# Editing a minibinder against repressor protein CI

The target is repressor protein CI from Enterobacterales, possibly a single domain of it.

Target sequence: MKSDNSTYVIEQESSLSDGLWLVDIEGALSLKKITVLPGKKSHVSGGKVPFECGIDDIKIIGRVVGVYSEVN

Starting binder: SLSIKKIYVVTVYESEKEAKELFNELKEAIKEGKSALSIVIKQFEEQKGLKVPKELLERVTKIPVLGASVSLRKDPEGNYLVILLIEKLEN

Modelled complex:
Amino acid sequence: MKSDNSTYVIEQESSLSDGLWLVDIEGALSLKKITVLPGKKSHVSGGKVPFECGIDDIKIIGRVVGVYSEVN
Amino acid sequence: SLSIKKIYVVTVYESEKEAKELFNELKEAIKEGKSALSIVIKQFEEQKGLKVPKELLERVTKIPVLGASVSLRKDPEGNYLVILLIEKLEN
Repeated sequence: MKSDNSTYVIEQESSLSDGLWLVDIEGALSLKKITVLPGKKSHVSGGKVPFECGIDDIKIIGRVVGVYSEVN
Repeated sequence: SLSIKKIYVVTVYESEKEAKELFNELKEAIKEGKSALSIVIKQFEEQKGLKVPKELLERVTKIPVLGASVSLRKDPEGNYLVILLIEKLEN
């Protein structure tokens, strides 16, 4: 049986930029793709429904610097 | 000056059973003072048939000087995150 897991290496970083991030949103940790928009906003995807919010509405934990998954 | 750098190694599972198995293995390794990071890497390479790039492997397999901890979290989409936190000292 093939595993569906992926492993992400994340370095602590506080300066938000476009990329894949480990974030804490209202106490829930998750991996989200973030695109920084004009006006101190961000587009957040990776969940069921993408959304926009203020940059300060997201507690960023760190940036994904490596992904290791079963993708041939 | 010295600072503490945090590196997170997160394995994401759809299966709670698989997530708990890895979590418990890492928890025991940390308790015994063994390298939990080496377990994650070896398990991934063995299960997936892929190799972690040598340069990255050397960067992340060093035994943490300050410590390691592991947690298991469920994300809003229902996936299970096994989160290995490695704290190391940097200049």

All structures and binding outcomes here are predictions from modelled interfaces, not measurements.

## 1. Positions 44 and 51

Methionine in place of Phe44, with asparagine in place of Lys51, is likely beneficial for binding. In the binder's second helix, Met44 keeps phenylalanine's contact with target Tyr68 and also reaches target Thr7, perhaps through its greater flexibility. Loop position 51 has no steady contact either way, and binder Lys48 loses its hold on target Asn5 and Glu70. Neither edit can be credited alone, and both enter the parent sequence.

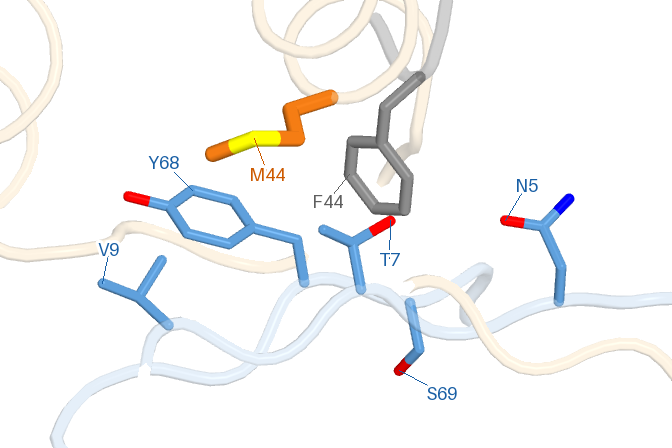
Methionine in place of Phe44 near target Thr7 and Tyr68, with the old side chain gray, the new one orange and target residues blue. The close-ups each come from a single predicted structure, whose polar contacts are dashed; the text goes by what most predictions agree on, which may be fewer bonds.

## 2. Positions 5 and 6

With arginine in place of Lys5 and tyrosine in place of Lys6, binding probably deteriorates. On the binder's first strand, Arg5 adds a hydrogen bond to the backbone of target Gln12, while Tyr6 reproduces lysine's contacts there. These contacts do not explain the decline. The parent sequence stays.

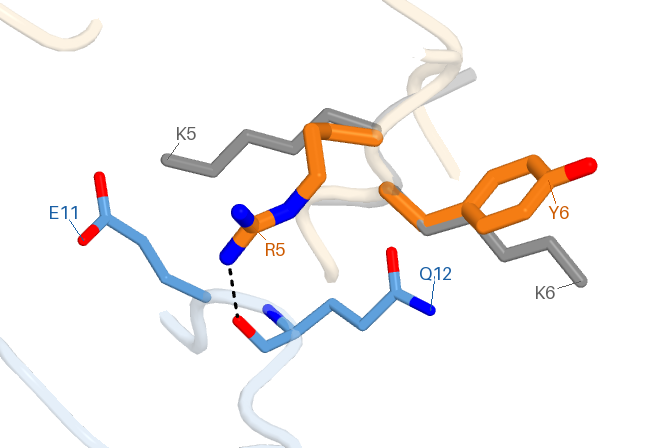
Arginine in place of Lys5 and tyrosine in place of Lys6, beside target Glu11 and Gln12.

## 3. Positions 10 and 60

Once leucine in place of Val10 and tryptophan in place of Val60 are introduced, the predicted interaction weakens. Leu10 keeps the first strand's backbone pairing with target Tyr8 and extends its packing from target Ile10 to Tyr8 and Leu31. Trp60, in the third helix, touches target Val9 just as valine does. Binder Leu56 and Asp75 lose contacts, so the added bulk may disturb the fit. Neither edit is kept.

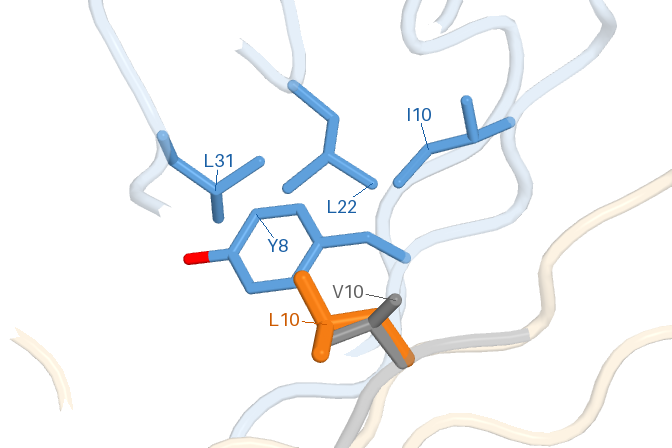
Leucine in place of Val10 among target Tyr8, Ile10, Leu22 and Leu31.

## 4. Positions 73 and 83

Lysine in place of Arg73, with tryptophan in place of Ile83, is likely very detrimental to binding. On the second strand, Lys73 only grazes target Leu29, against which arginine rests. Trp83, on the third, gains target Leu22 and Leu29, but binder Asp75 leaves target Ser30. The large ring may displace its neighbours. The candidate is dropped.

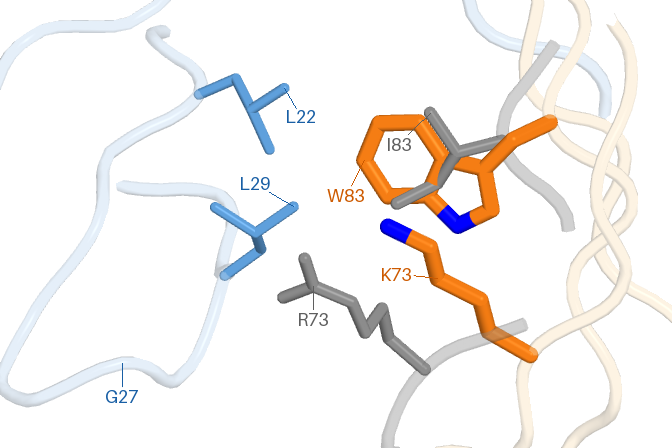
Tryptophan in place of Ile83 and lysine in place of Arg73, near target Leu22 and Leu29.

## 5. Positions 49 and 57

For the candidate with asparagine in place of both Gly49 and Leu57, binding probably persists about unchanged. Asn49 gives its loop a contact with target Val71, while the polar Asn57 gives up the third helix's leucine contact with target Tyr68. Gain and loss may cancel. The parent sequence stands.

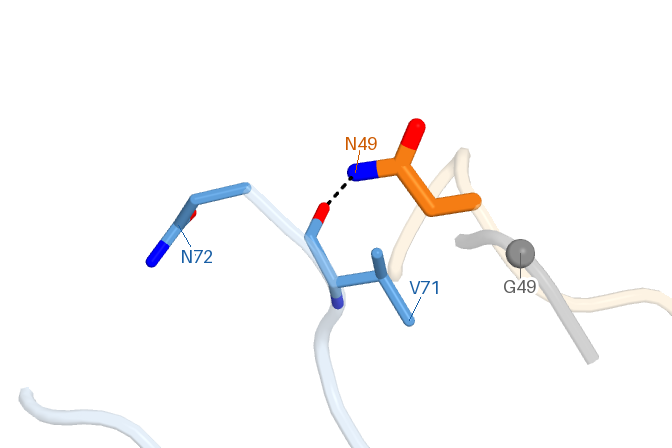
Asparagine in place of Gly49 beside target Val71 and Asn72.

## 6. Positions 43 and 56

Once glutamate in place of Gln43 and valine in place of Leu56 are introduced, the modelled interaction weakens. Position 43, in the second helix, barely meets the target with either residue. Val56 loses leucine's contact with target Val65, plausibly because it is too short, and binder Val52 leaves target Tyr68. Both edits are discarded.

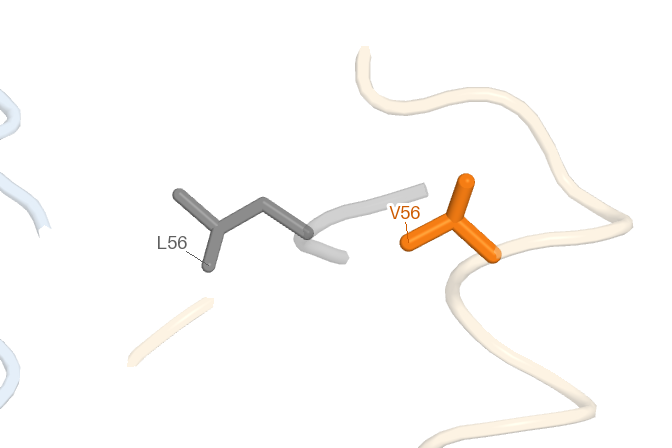
Valine in place of Leu56, with the old binder laid onto the new pose and no target residue close enough to draw.

## 7. Positions 11 and 12

Asparagine in place of Thr11, with alanine in place of Val12, is likely detrimental to binding. Both first-strand residues keep their hydrogen bonds, to target Thr7 and Ser6 respectively. However, Asn11 shifts its packing from target Asn5 to Thr7, and the small Ala12 no longer reaches target Tyr8. Both replaced residues are beta-branched, a shape that suits strands, so that loss may matter too. The parent sequence stays.

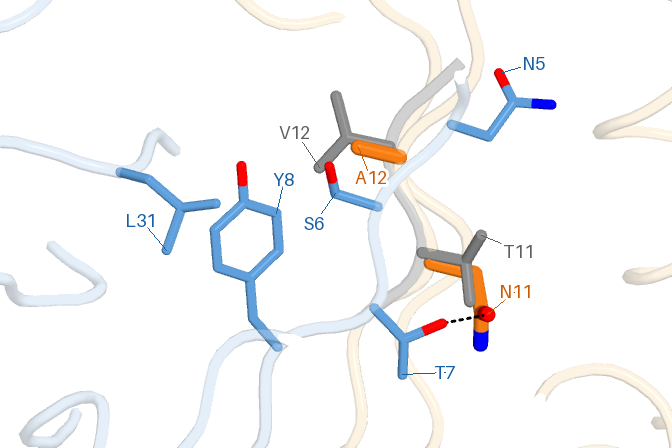
Alanine in place of Val12 and asparagine in place of Thr11, along target Asn5 through Tyr8.

## 8. Positions 5 and 75

With arginine in place of Lys5 and glutamine in place of Asp75, binding probably deteriorates sharply. Arg5 only brushes target Gln12 here, and Gln75, on the second strand, retains the contact with target Ser30. Binder Arg73 loses target Leu29 and binder Glu18 loses a hydrogen bond to target Ser3, but the size of the decline has no clear explanation. The candidate is dropped.

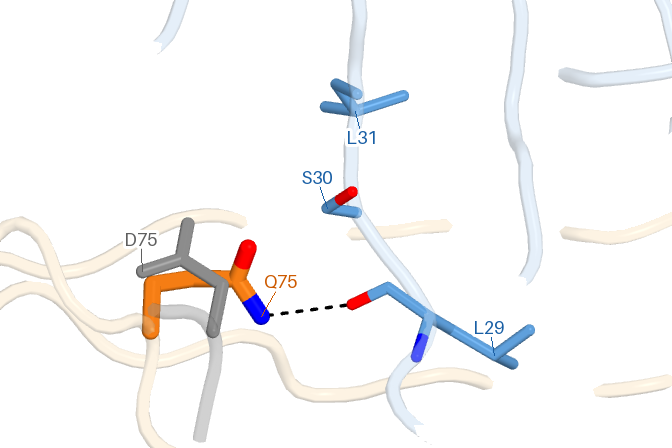
Glutamine in place of Asp75 near target Leu29, Ser30 and Leu31.

## 9. Positions 15 and 73

Once isoleucine in place of Ser15 and phenylalanine in place of Arg73 are introduced, the interaction is expected to weaken. Ile15 presses its loop against target Ser3, a polar partner for a greasy side chain. Phe73 lies against target Leu29 as arginine does. Position 73 may need both length and charge, though no candidate isolates this. Neither edit is kept.

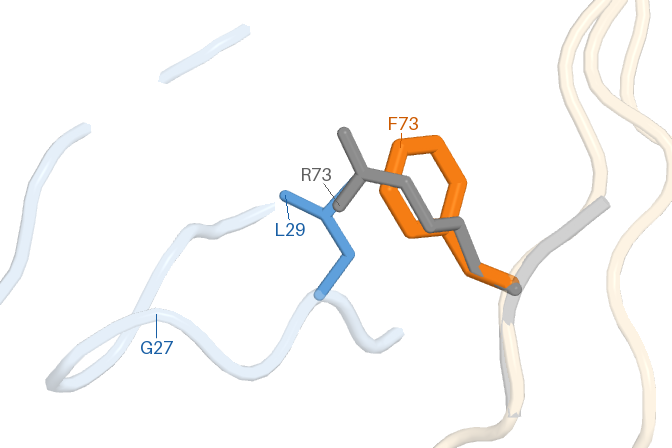
Phenylalanine in place of Arg73 beside target Gly27 and Leu29.

## 10. Positions 6 and 81

Tyrosine in place of Lys6, with valine in place of Leu81, is likely very harmful to binding. Tyr6 again preserves the contacts with target Gln12. On the third strand, Val81 loses leucine's faint touch on target Leu29 and Ser30, and binder Arg73 also leaves that leucine. Leu81 may support this patch, although tyrosine appears in two poorer candidates and could share the blame. The parent sequence stands.

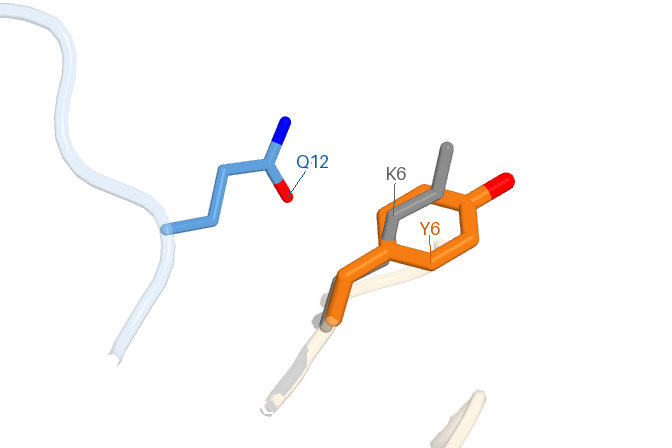
Tyrosine in place of Lys6 beside target Gln12.

## 11. Positions 10 and 47

For the candidate with tryptophan in place of Val10 and tyrosine in place of Gln47, binding probably deteriorates greatly. Trp10 spreads across target Tyr8, Ile10, Leu22, Leu29 and Leu31, yet binder Arg73 and Asp75 lose their contacts, suggesting that the ring wedges the surfaces apart. Loop residue Tyr47 lacks glutamine's hydrogen bond to target Asn5. Both edits are discarded.

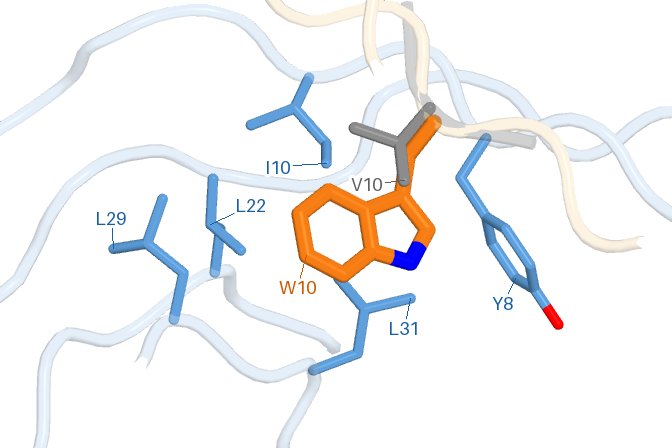
Tryptophan in place of Val10 among target Tyr8, Ile10, Leu22, Leu29 and Leu31.

## 12. Positions 10 and 48

Once phenylalanine in place of Val10 and proline in place of Lys48 are introduced, the predicted interaction weakens severely. The complex cannot be modelled reliably, so the new contacts are unknown. Crowding at position 10 would fit the leucine and tryptophan results, but proline could also distort the loop facing target Ser69 through Val71. The candidate is dropped.

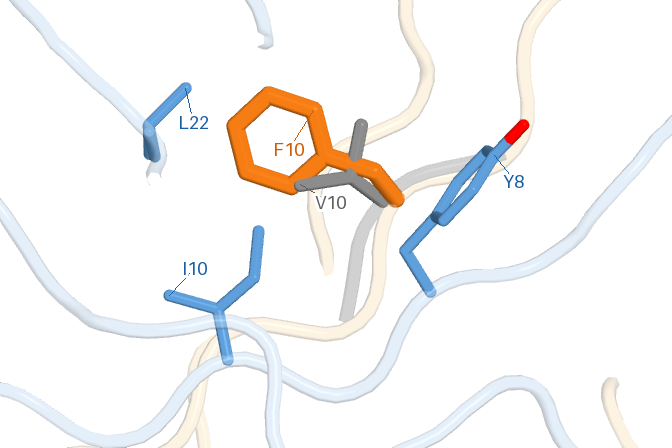
Phenylalanine in place of Val10 near target Tyr8, Ile10 and Leu22.

## 13. Positions 7 and 18

Valine in place of Ile7, with aspartate in place of Glu18, is likely about neutral for binding. Val7, on the first strand, loosens the contact with target Glu11. Asp18, in the first helix, keeps one hydrogen bond to target Ser3 but loses the one to its backbone. These shortenings seem tolerated, but the parent sequence stays.

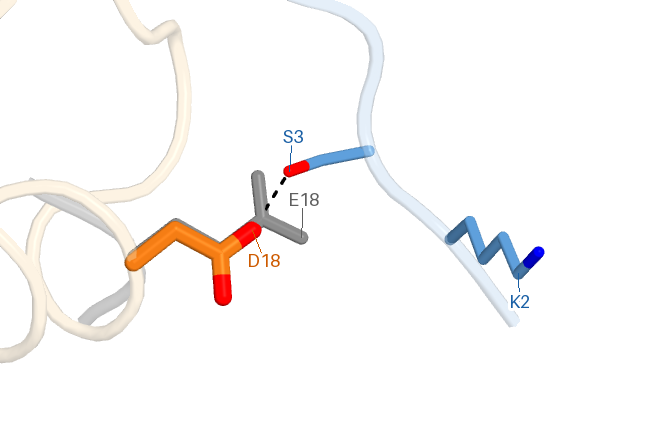
Aspartate in place of Glu18 beside target Lys2 and Ser3.

## 14. Positions 35 and 52

With proline in place of Ser35 and glycine in place of Val52, binding probably improves. Loop position 35 makes no steady target contact before or after. Gly52 gives up most of valine's contact with target Tyr68, but binder Lys48, Asn51 and Pro53 now meet target Glu70, Val71 and Gly66, respectively. Glycine's freedom may let this loop settle along the target's tail, though proline's share is unknown. Both edits enter the parent sequence.

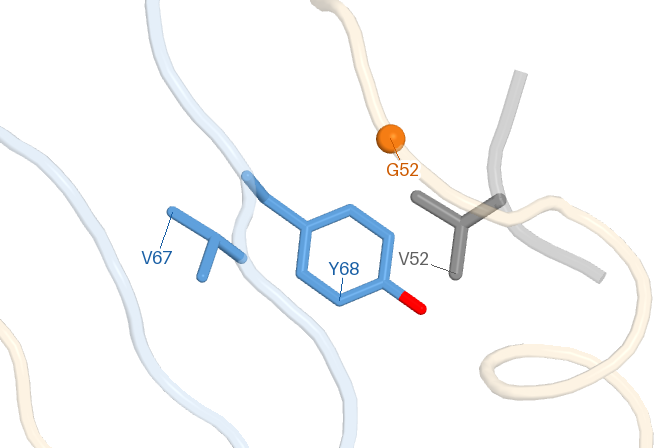
Glycine in place of Val52 near target Val67 and Tyr68.

## 15. Positions 11 and 77

Once leucine in place of Thr11 and threonine in place of Glu77 are introduced, the interaction is predicted to weaken greatly. No dependable binding arrangement emerges. Leucine cannot make threonine's side-chain hydrogen bond to target Thr7, and the neutral Thr77 cannot make glutamate's salt bridge to target Lys32. Either loss could be responsible. Neither edit is kept.

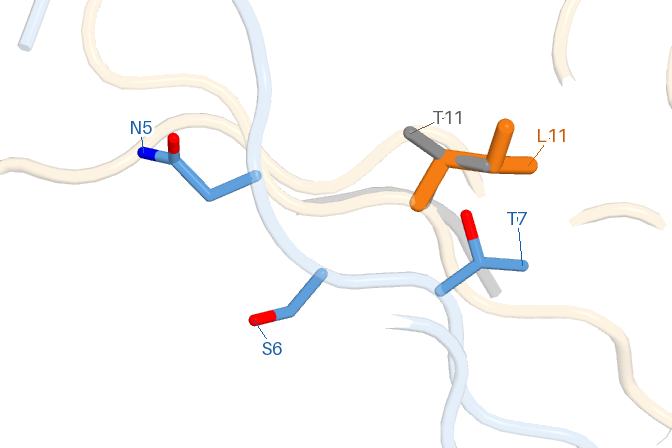
Leucine in place of Thr11 beside target Asn5, Ser6 and Thr7.

## 16. Positions 48 and 59

Arginine in place of Lys48, with lysine in place of Arg59, is likely near neutral for binding. Arg48 only skims target Glu70 and Val71, losing a backbone hydrogen bond, and Lys59 drops the third helix's salt bridge to target Glu11. Both contacts appear dispensable here. The parent sequence stands.

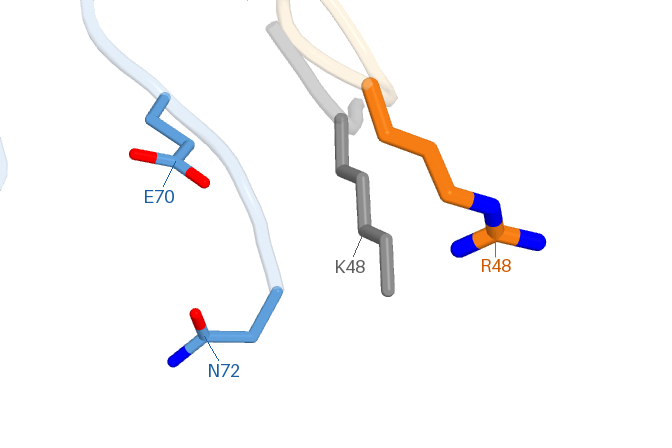
Arginine in place of Lys48 near target Glu70 and Asn72.

## What the predictions favor

The best design is candidate 14, carrying Pro35, Met44, Asn51 and Gly52. It is predicted to bind far better than the start, with a confidently modelled interface.

Final binder: SLSIKKIYVVTVYESEKEAKELFNELKEAIKEGKPALSIVIKQMEEQKGLNGPKELLERVTKIPVLGASVSLRKDPEGNYLVILLIEKLEN

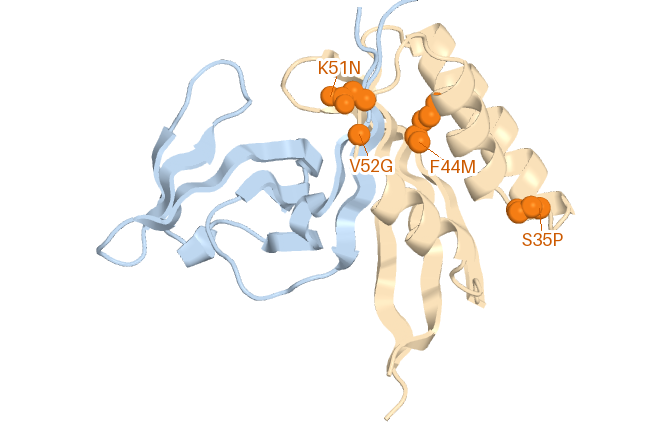
The final complex, with the target pale blue, the binder pale orange and side chains that differ from the start as orange spheres.

The predictions favor a binder strand whose Lys6, Tyr8, Val10 and Val12 pair through their backbones with target Gln12, Ile10, Tyr8 and Ser6. Compact, beta-branched side chains appear to suit binder positions 10 to 12, with Thr11 hydrogen bonding to target Thr7.

Around target Tyr68, they favor hydrophobic packing from binder Met44, Leu50, Pro53 and Leu56, and a glycine-containing loop whose backbone bonds to target Ser69 and Val71. On the other flank, they favor keeping binder Arg73 against target Leu29, Asp75 against target Ser30, and the acidic Glu77 opposite target Lys32.

Since every edit comes paired, the cautions are inferences: avoid extra bulk at binder positions 10 and 83, shorter side chains at 12, 56 and 81, and replacement of the lysines at 5 and 6. Extra hydrophobic contacts alone do not ensure better predicted binding.